# Side-chain swaps in a minibinder for a nuclear transport factor 2 family protein

The target is a nuclear transport factor 2 family protein from Haloferacales.

Target sequence: MKTTQEVLDRHLALFGEGDMDGILADYDDSSIIITPERTYRGLDEIPWFFEGLFADFGQEGAVANIDLQKVEGDIAYITWSGETPDKVYEFCTDTFVVQDGVITTQTYGGKIESK

Starting binder, the first template: SKEEEEERQKREVEELIRQIKEMLKNGDITSEKYRELAKAMEKIQNNVDPSSISPELKERIFEFFELQRKFRKALKEKMRQ

A model of the two together, with the target as the first chain:
Amino acid sequence: MKTTQEVLDRHLALFGEGDMDGILADYDDSSIIITPERTYRGLDEIPWFFEGLFADFGQEGAVANIDLQKVEGDIAYITWSGETPDKVYEFCTDTFVVQDGVITTQTYGGKIESK
Amino acid sequence: SKEEEEERQKREVEELIRQIKEMLKNGDITSEKYRELAKAMEKIQNNVDPSSISPELKERIFEFFELQRKFRKALKEKMRQ
């Protein structure tokens, strides 16, 4: 069983590679991602959230930086920033609740400006 | 109506699928083309809710996402050259 830190490390590496299938392996049908716009529920909807990020960060010249990470028991927390040709992700944060190696709940929010 | 709106959205996605398939087939893989496709799909996504759309529309959108992942991979490989 992966620890919370191991799940976080894997998640960040796979996001950096743009590996949708790898990222989704840490979610299941009970997982949710809560964002300001909507809640993405299960494996039918969670890819939708990530496709938006992959579309932005798949552009030439796009960068992302993990500014802070913390792990407290079953909870992982990050702050991060990034820039694409058409947007600035000025400050973003995610919280991950990990149970039995599965991300059961994630929150996402950020200040994102169009150029 | 909702059914008419979804039919329009389905046609829009199918056109994007046609375009990206043609670009992949012809090797017309550029950062500009990637951005154009991404912006067009973003507009569609802003007007649909994955929890409430028909299975058929959802399937077309996921088909486009799969092709977009292939396009990103091909673009990345080209930029390394």

All structures and effects on binding described here come from computation, not experiment.

## Helices 2 and 3 across the target surface

Do Ser31Trp, Ala38Val and Phe62Tyr undermine what the starting binder already does well?

Prediction: No, they build on it greatly, and this variant becomes the template.

On binder helix 2, Trp31 trades serine's hydrogen bond to target Glu60 for packing against target Gln59 and Glu60. Val38 rests on target Ala55 and Gln59, where alanine only grazed the former. On helix 3, Tyr62 stays against target Trp48 and adds a hydrogen bond to the backbone of target Asp44. Fuller packing and the new hydroxyl may both help, but no swap is isolated.

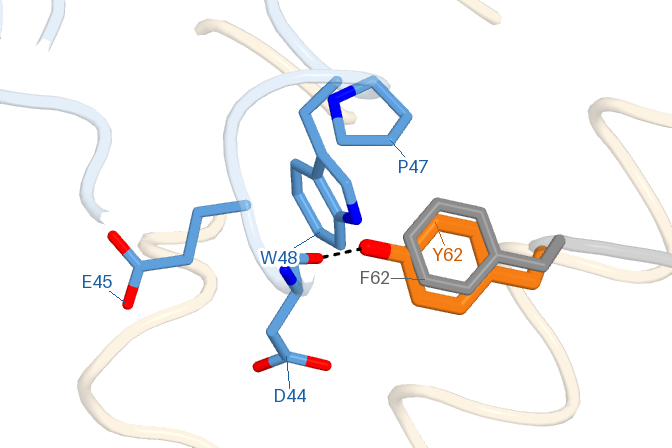
Phe62Tyr near target Asp44 and Trp48, with the old side chain gray, the new one orange and target residues blue. Throughout, dashed lines are the polar contacts of just the one model drawn; some don't hold up in repeat predictions, and the text doesn't count them.

Do Glu42Lys and Gln68Asn tend to improve or spoil binding?

Prediction: They tend to spoil it, so the template stays.

Binder Glu42 forms a salt bridge with target Lys87. Lysine instead pairs with target Asp56 and Asp86 while sitting near that positive charge, and binder Arg35 loses its own bridge to target Asp86. Binder position 68 makes little contact before or after. These mixed changes do not settle the cause.

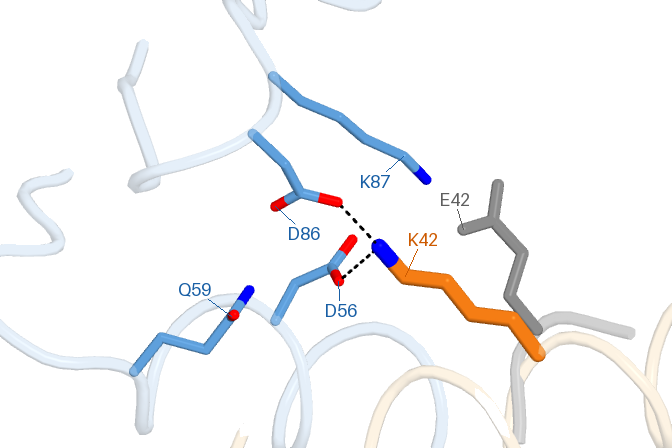
Glu42Lys near target Asp56, Asp86 and Lys87.

Should the combination of Tyr34Phe, Ile44Val and Phe65Ala be avoided?

Prediction: Yes, binding drops sharply, and the swaps are discarded.

Without its hydroxyl, binder residue 34 cannot hydrogen-bond to the backbone of target Ala55. Binder Ala65 still meets target Glu51 but no longer reaches target Trp48, which binder position 44 also stops brushing. Losing both a polar anchor and aromatic packing probably explains the drop.

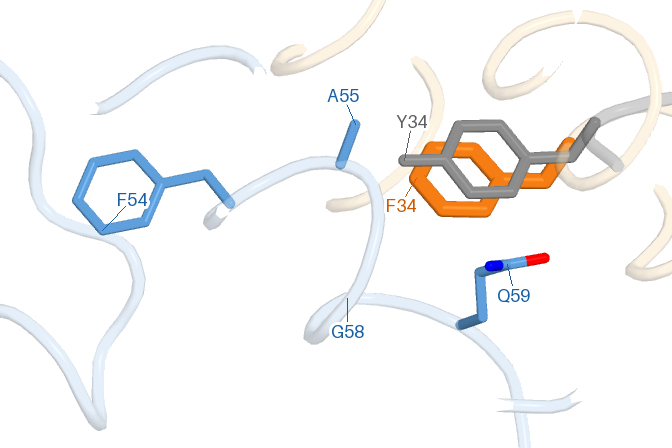
Tyr34Phe near target Ala55, Gly58 and Gln59.

## Around target Glu51 and Ala55

Is Met41Gln with Gln68Arg positive, negative or null for affinity?

Prediction: Positive, most likely. This variant becomes the template.

Binder Met41 lay against target Glu51 and Ala55, whereas glutamine hydrogen-bonds to the backbone of that glutamate. Binder Arg68 turns a marginal contact into a salt bridge with target Glu51 and packing against target Ala55. A long, positive side chain seems well suited here, though either swap could supply the gain.

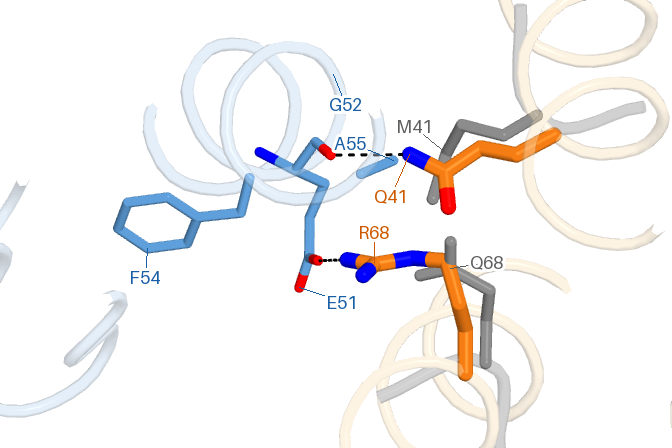
Met41Gln and Gln68Arg near target Glu51 and Ala55.

Do Val38Ala, Gln41Phe and Arg68Gln weaken the interaction?

Prediction: Yes, they weaken it greatly. The template is unchanged.

Binder Ala38 gives up valine's fit against target Ala55 and Gln59. Binder Phe41 loses the backbone hydrogen bond and finds no stable contact, and neutral Gln68 cannot keep the salt bridge to target Glu51. Binder Tyr34 also loses its hydrogen bond, so the damage may extend beyond the swapped sites.

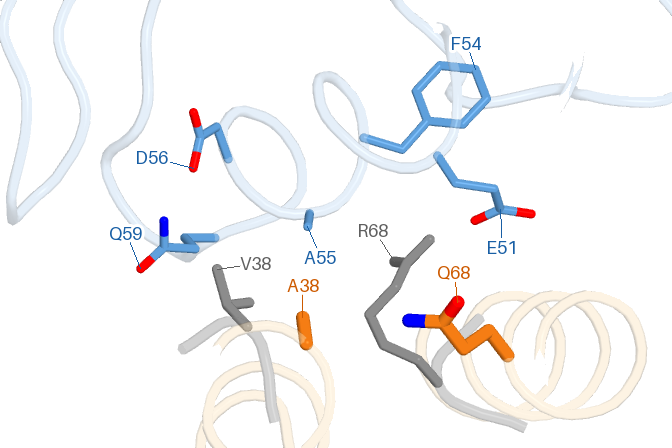
Val38Ala and Arg68Gln near target Glu51, Ala55 and Gln59.

Is a variant with Gln41Leu, Gln45Met and Arg72Leu expected to keep, gain or lose binding?

Prediction: Likely to keep it, without replacing the template.

Each swap exchanges a hydrogen bond to the target backbone for nonpolar contact. Leu41 lies against target Glu51 and Ala55, Met45 against target Trp48 and Gly52, and Leu72 against target Gly58. This packing may offset the lost bonds, as may a new hydrogen bond from binder Tyr62 to target Trp48.

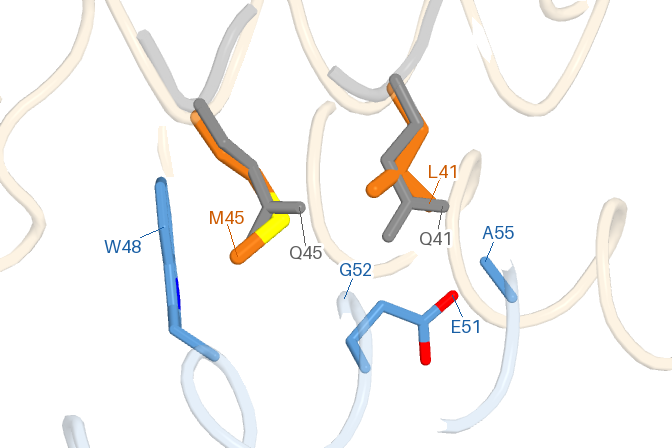
Gln45Met and Gln41Leu near target Trp48, Glu51, Gly52 and Ala55.

## The target helix from Trp48 to Gly58

Do Lys39Thr, Gln45Pro and Ser51Thr undermine what the template does well?

Prediction: Yes, severely, and none is carried forward.

Binder Gln45 lies against target Trp48 and hydrogen-bonds to its backbone, while proline does neither. Proline may also distort helix 2, which would fit the loss of polar contacts from binder Gln41 and Glu42. Binder positions 39 and 51 remain peripheral.

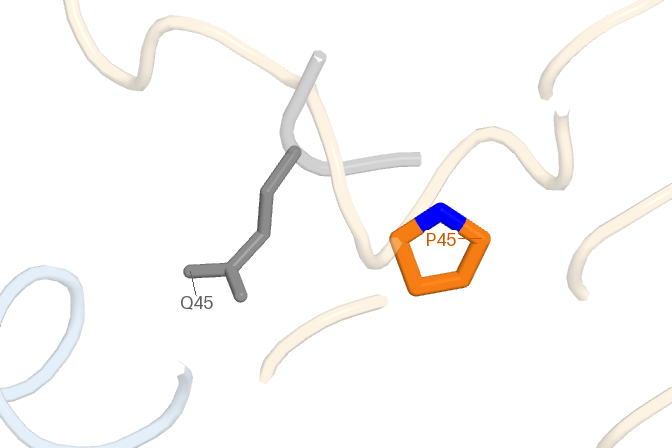
Gln45Pro, with the old binder laid onto the new pose and no target residue close enough to draw.

Do Arg35His, Gln45Leu and Arg68Tyr tend to improve or spoil binding?

Prediction: They tend to spoil it badly, so the template stands.

Binder His35 replaces a salt bridge to target Asp86 with a hydrogen bond, and Tyr68 gives up the bridge to target Glu51. Binder Leu45 still touches target Trp48 but cannot bond to its backbone. Since the Met45 variant managed without that bond, the lost charge pairs or leucine's branched shape are likelier causes.

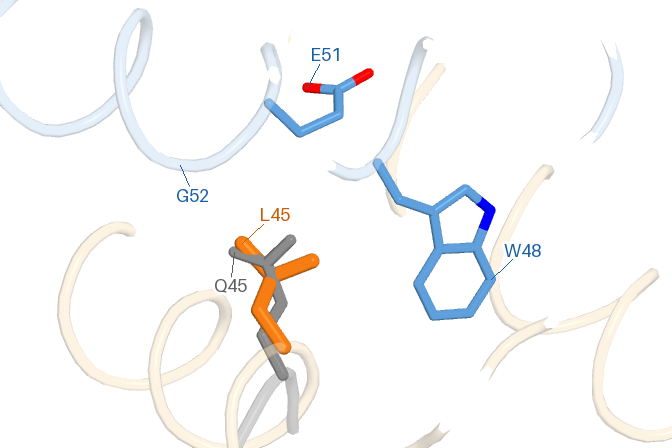
Gln45Leu near target Trp48, Glu51 and Gly52.

Should Tyr34Met with Arg69Tyr be avoided?

Prediction: Yes, binding falls steeply. The template stays.

Binder Met34 only skims target Gly58, losing tyrosine's ring packing and its hydrogen bond to the backbone of target Ala55. Binder Tyr69 loses arginine's contact with target Met20 and salt bridge with target Glu51. Another large drop on replacing binder Tyr34 suggests that it matters, although neither variant changes it alone.

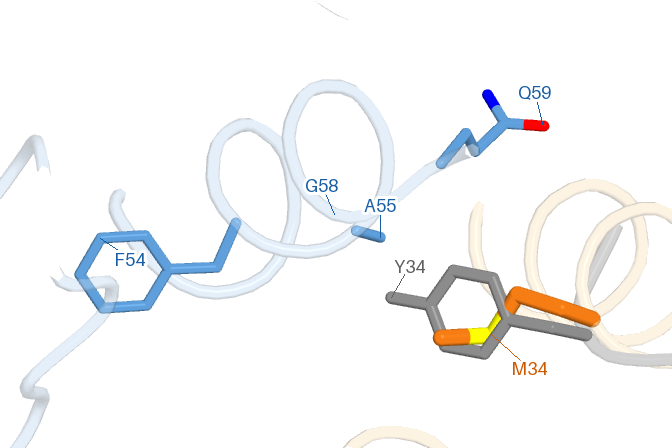
Tyr34Met near target Ala55, Gly58 and Gln59.

Is Lys39Glu with Gln41Asn positive, negative or null for affinity?

Prediction: Null, most likely, and the swaps are not kept.

Binder Lys39 hardly reached target Asp86, so glutamate has little contact to lose. The shorter Asn41 drops the hydrogen bond to the backbone of target Glu51 and settles against target Ala55. Binder Arg68 now bonds to that backbone, perhaps compensating.

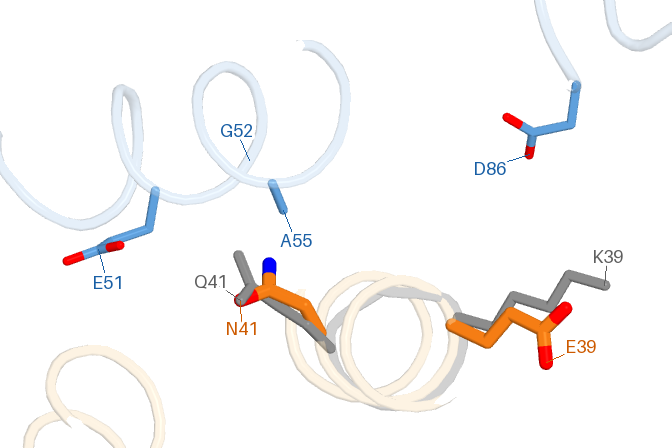
Gln41Asn and Lys39Glu near target Glu51, Ala55 and Asp86.

## The binder loop and its flanking helices

Do Pro50Leu and Ile61Asp weaken the interaction?

Prediction: Yes, by a wide margin. The template is retained.

In the binder loop, Leu50 stays against target Trp48 but exchanges target Arg38 for target Glu45. On helix 3, Asp61 loses isoleucine's contact with target Trp48, plausibly because a short, charged group suits an aromatic surface poorly. The whole pose shifts, and binder Tyr34 loses its hydrogen bond.

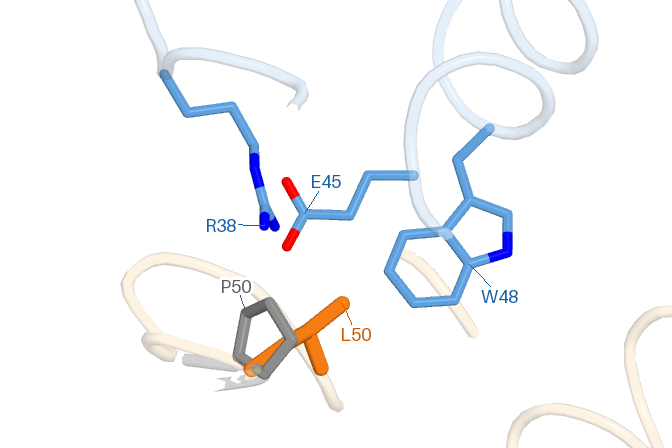
Pro50Leu near target Arg38, Glu45 and Trp48, with the old binder laid onto the new pose.

Is a variant with Arg69Ala and Arg72Gly expected to keep, gain or lose binding?

Prediction: Likely to keep it. The template does not change.

Binder position 69 lets go of target Met20 and Glu51, and position 72 loses its packing and hydrogen bond at target Gly58. These contacts appear dispensable, perhaps because binder Arg68 still pairs with target Glu51. A salt bridge in a model need not contribute much.

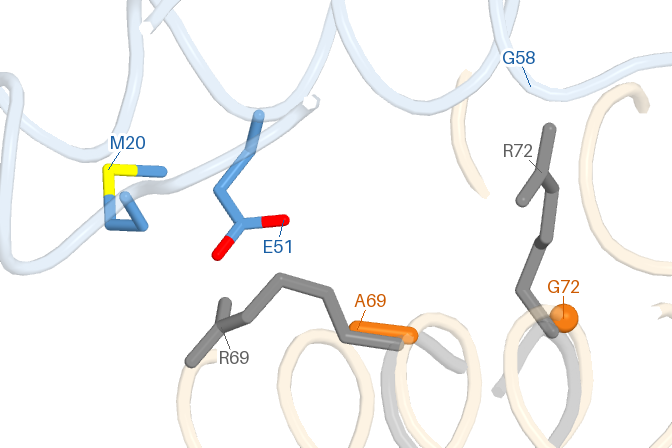
Arg69Ala and Arg72Gly near target Met20, Glu51 and Gly58.

Do Glu42Arg and Arg72Asn undermine what the template does well?

Prediction: No, they build on it, and this variant becomes the template.

Binder Arg42 trades the bridge to target Lys87 for bridges to target Asp56 and Asp86, despite the like charge nearby. Binder Asn72 preserves arginine's contacts with target Gly58, which binder Lys76 now also touches. The Lys42 variant made the same bridges yet fared worse, so charge alone is no explanation. Arginine's broader hydrogen-bonding group, the partner swap or the changed template could make the difference.

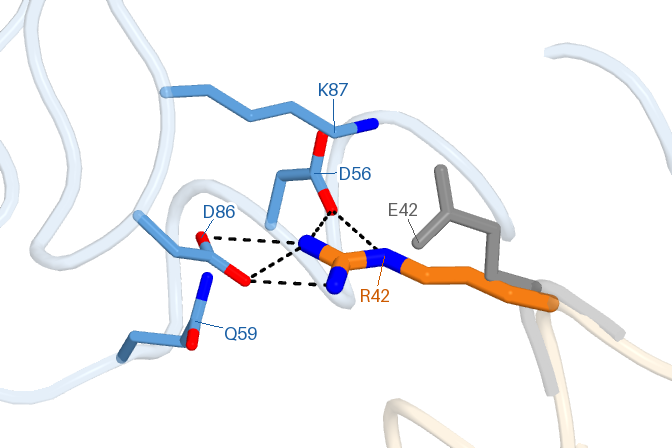
Glu42Arg near target Asp56, Asp86 and Lys87.

Do Arg69Leu, Asn72Glu and Lys76Tyr tend to improve or spoil binding?

Prediction: They tend to spoil it severely, and all are dropped.

In the template, these positions meet target Met20, Glu51 and Gly58. The variant cannot be placed reliably on the target, so its contacts are unknown. Making helix 3 more negative beside an acidic surface might hurt, but that is conjecture.

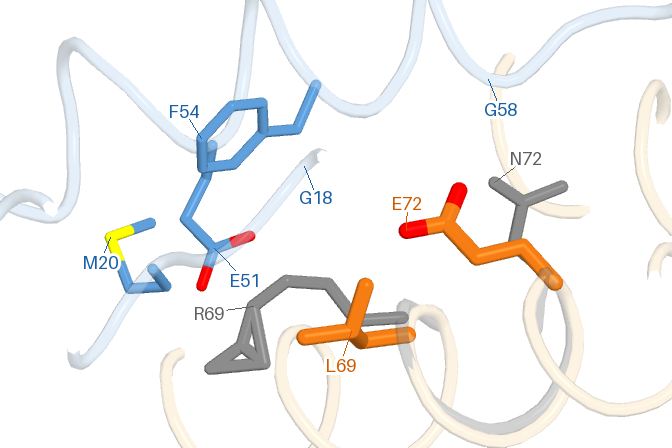
Arg69Leu and Asn72Glu near target Met20, Glu51 and Gly58, with the variant laid onto the template's pose.

## Around target Arg38, Trp48 and Ala55

Should Gln41Leu with Pro50Val be avoided?

Prediction: Not necessarily, since the pair is neutral. The template stays.

Binder Leu41 again substitutes packing for a hydrogen bond at target Glu51. Binder Val50 keeps touching target Trp48 and exchanges target Arg38 for target Glu45, as leucine did. That tolerance points toward Ile61Asp as the likelier problem in the Leu50 variant.

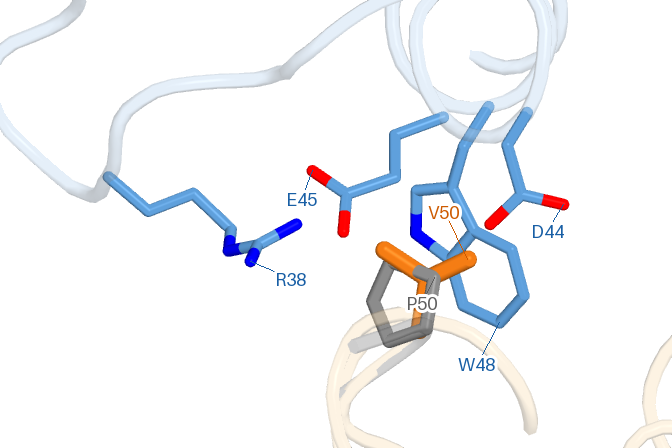
Pro50Val near target Arg38, Glu45 and Trp48.

Are Val38Ala, Asp49Asn and Pro50His together positive, negative or null for affinity?

Prediction: Strongly negative, most likely, so they are set aside.

The template's Val38 fits against target Ala55 and Gln59, its Asp49 pairs with target Arg38, and its Pro50 rests on target Arg38 and Trp48. No dependable arrangement emerges for the variant, so contacts cannot explain the result. Lost bulk at position 38 and lost charge at position 49 are both candidates.

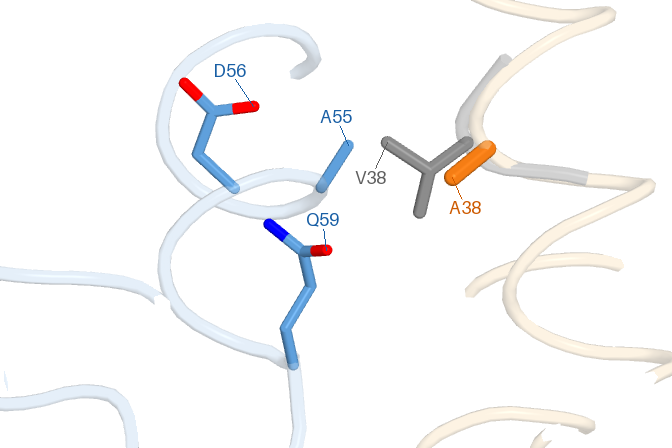
Val38Ala near target Ala55, Asp56 and Gln59, with the variant laid onto the template's pose.

Do Gln45Gly and Arg68Val weaken the interaction?

Prediction: Yes, they weaken it, and the template holds.

Binder Gly45 has no side chain to lay against target Trp48 or bond to its backbone, and it may loosen the helix. Binder Val68 is short and uncharged, and loses hold of target Glu51 and Ala55. New packing by binder Pro50, Ile53 and Tyr62 apparently does not make up for this.

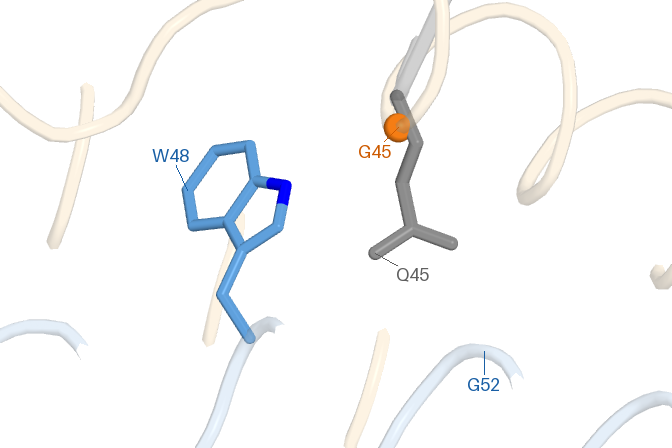
Gln45Gly near target Trp48 and Gly52.

## The whole interface

The best design overall is the template formed by Glu42Arg and Arg72Asn, which also carries Ser31Trp, Ala38Val, Met41Gln, Phe62Tyr and Gln68Arg. It is predicted to bind far better than the start, with a confidently modelled interface.

Final sequence: SKEEEEERQKREVEELIRQIKEMLKNGDITWEKYRELVKAQRKIQNNVDPSSISPELKERIYEFFELRRKFNKALKEKMRQ

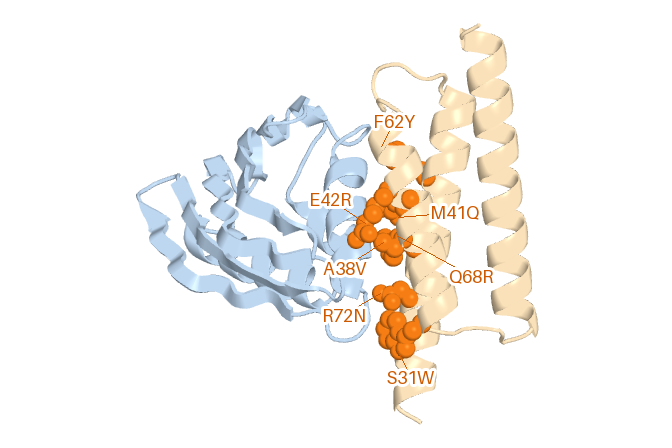
The final complex, with the target pale blue, the binder pale orange and side chains that differ from the start as orange spheres.

The predictions favor surrounding target Trp48 with nonpolar and aromatic side chains: binder Val48, Ile61, Tyr62 and Phe65, with proline or valine at 50. Binder position 45 appears to suit a long, flexible residue such as glutamine or methionine. Around target Ala55, Gln59 and Glu60, they favor the bulk of binder Trp31 and Val38, plus Tyr34 with its hydrogen bond to the target backbone.

Among charged contacts, they favor binder Arg68 facing target Glu51, and Arg42 (introduced with Asn72) facing target Asp56 and Asp86. The best design also pairs binder Asp49 with target Arg38 and binder Lys58 with target Asp44. Binder position 41 accepts glutamine, leucine or asparagine, and positions 69 and 72 tolerate very small residues.

Because every variant combines swaps, these preferences are inferences. On that footing, the predictions favor a binder that avoids replacing Tyr34 or Arg68, shrinking Val38 or Phe65, putting proline or glycine at 45, or placing an acidic side chain at 61.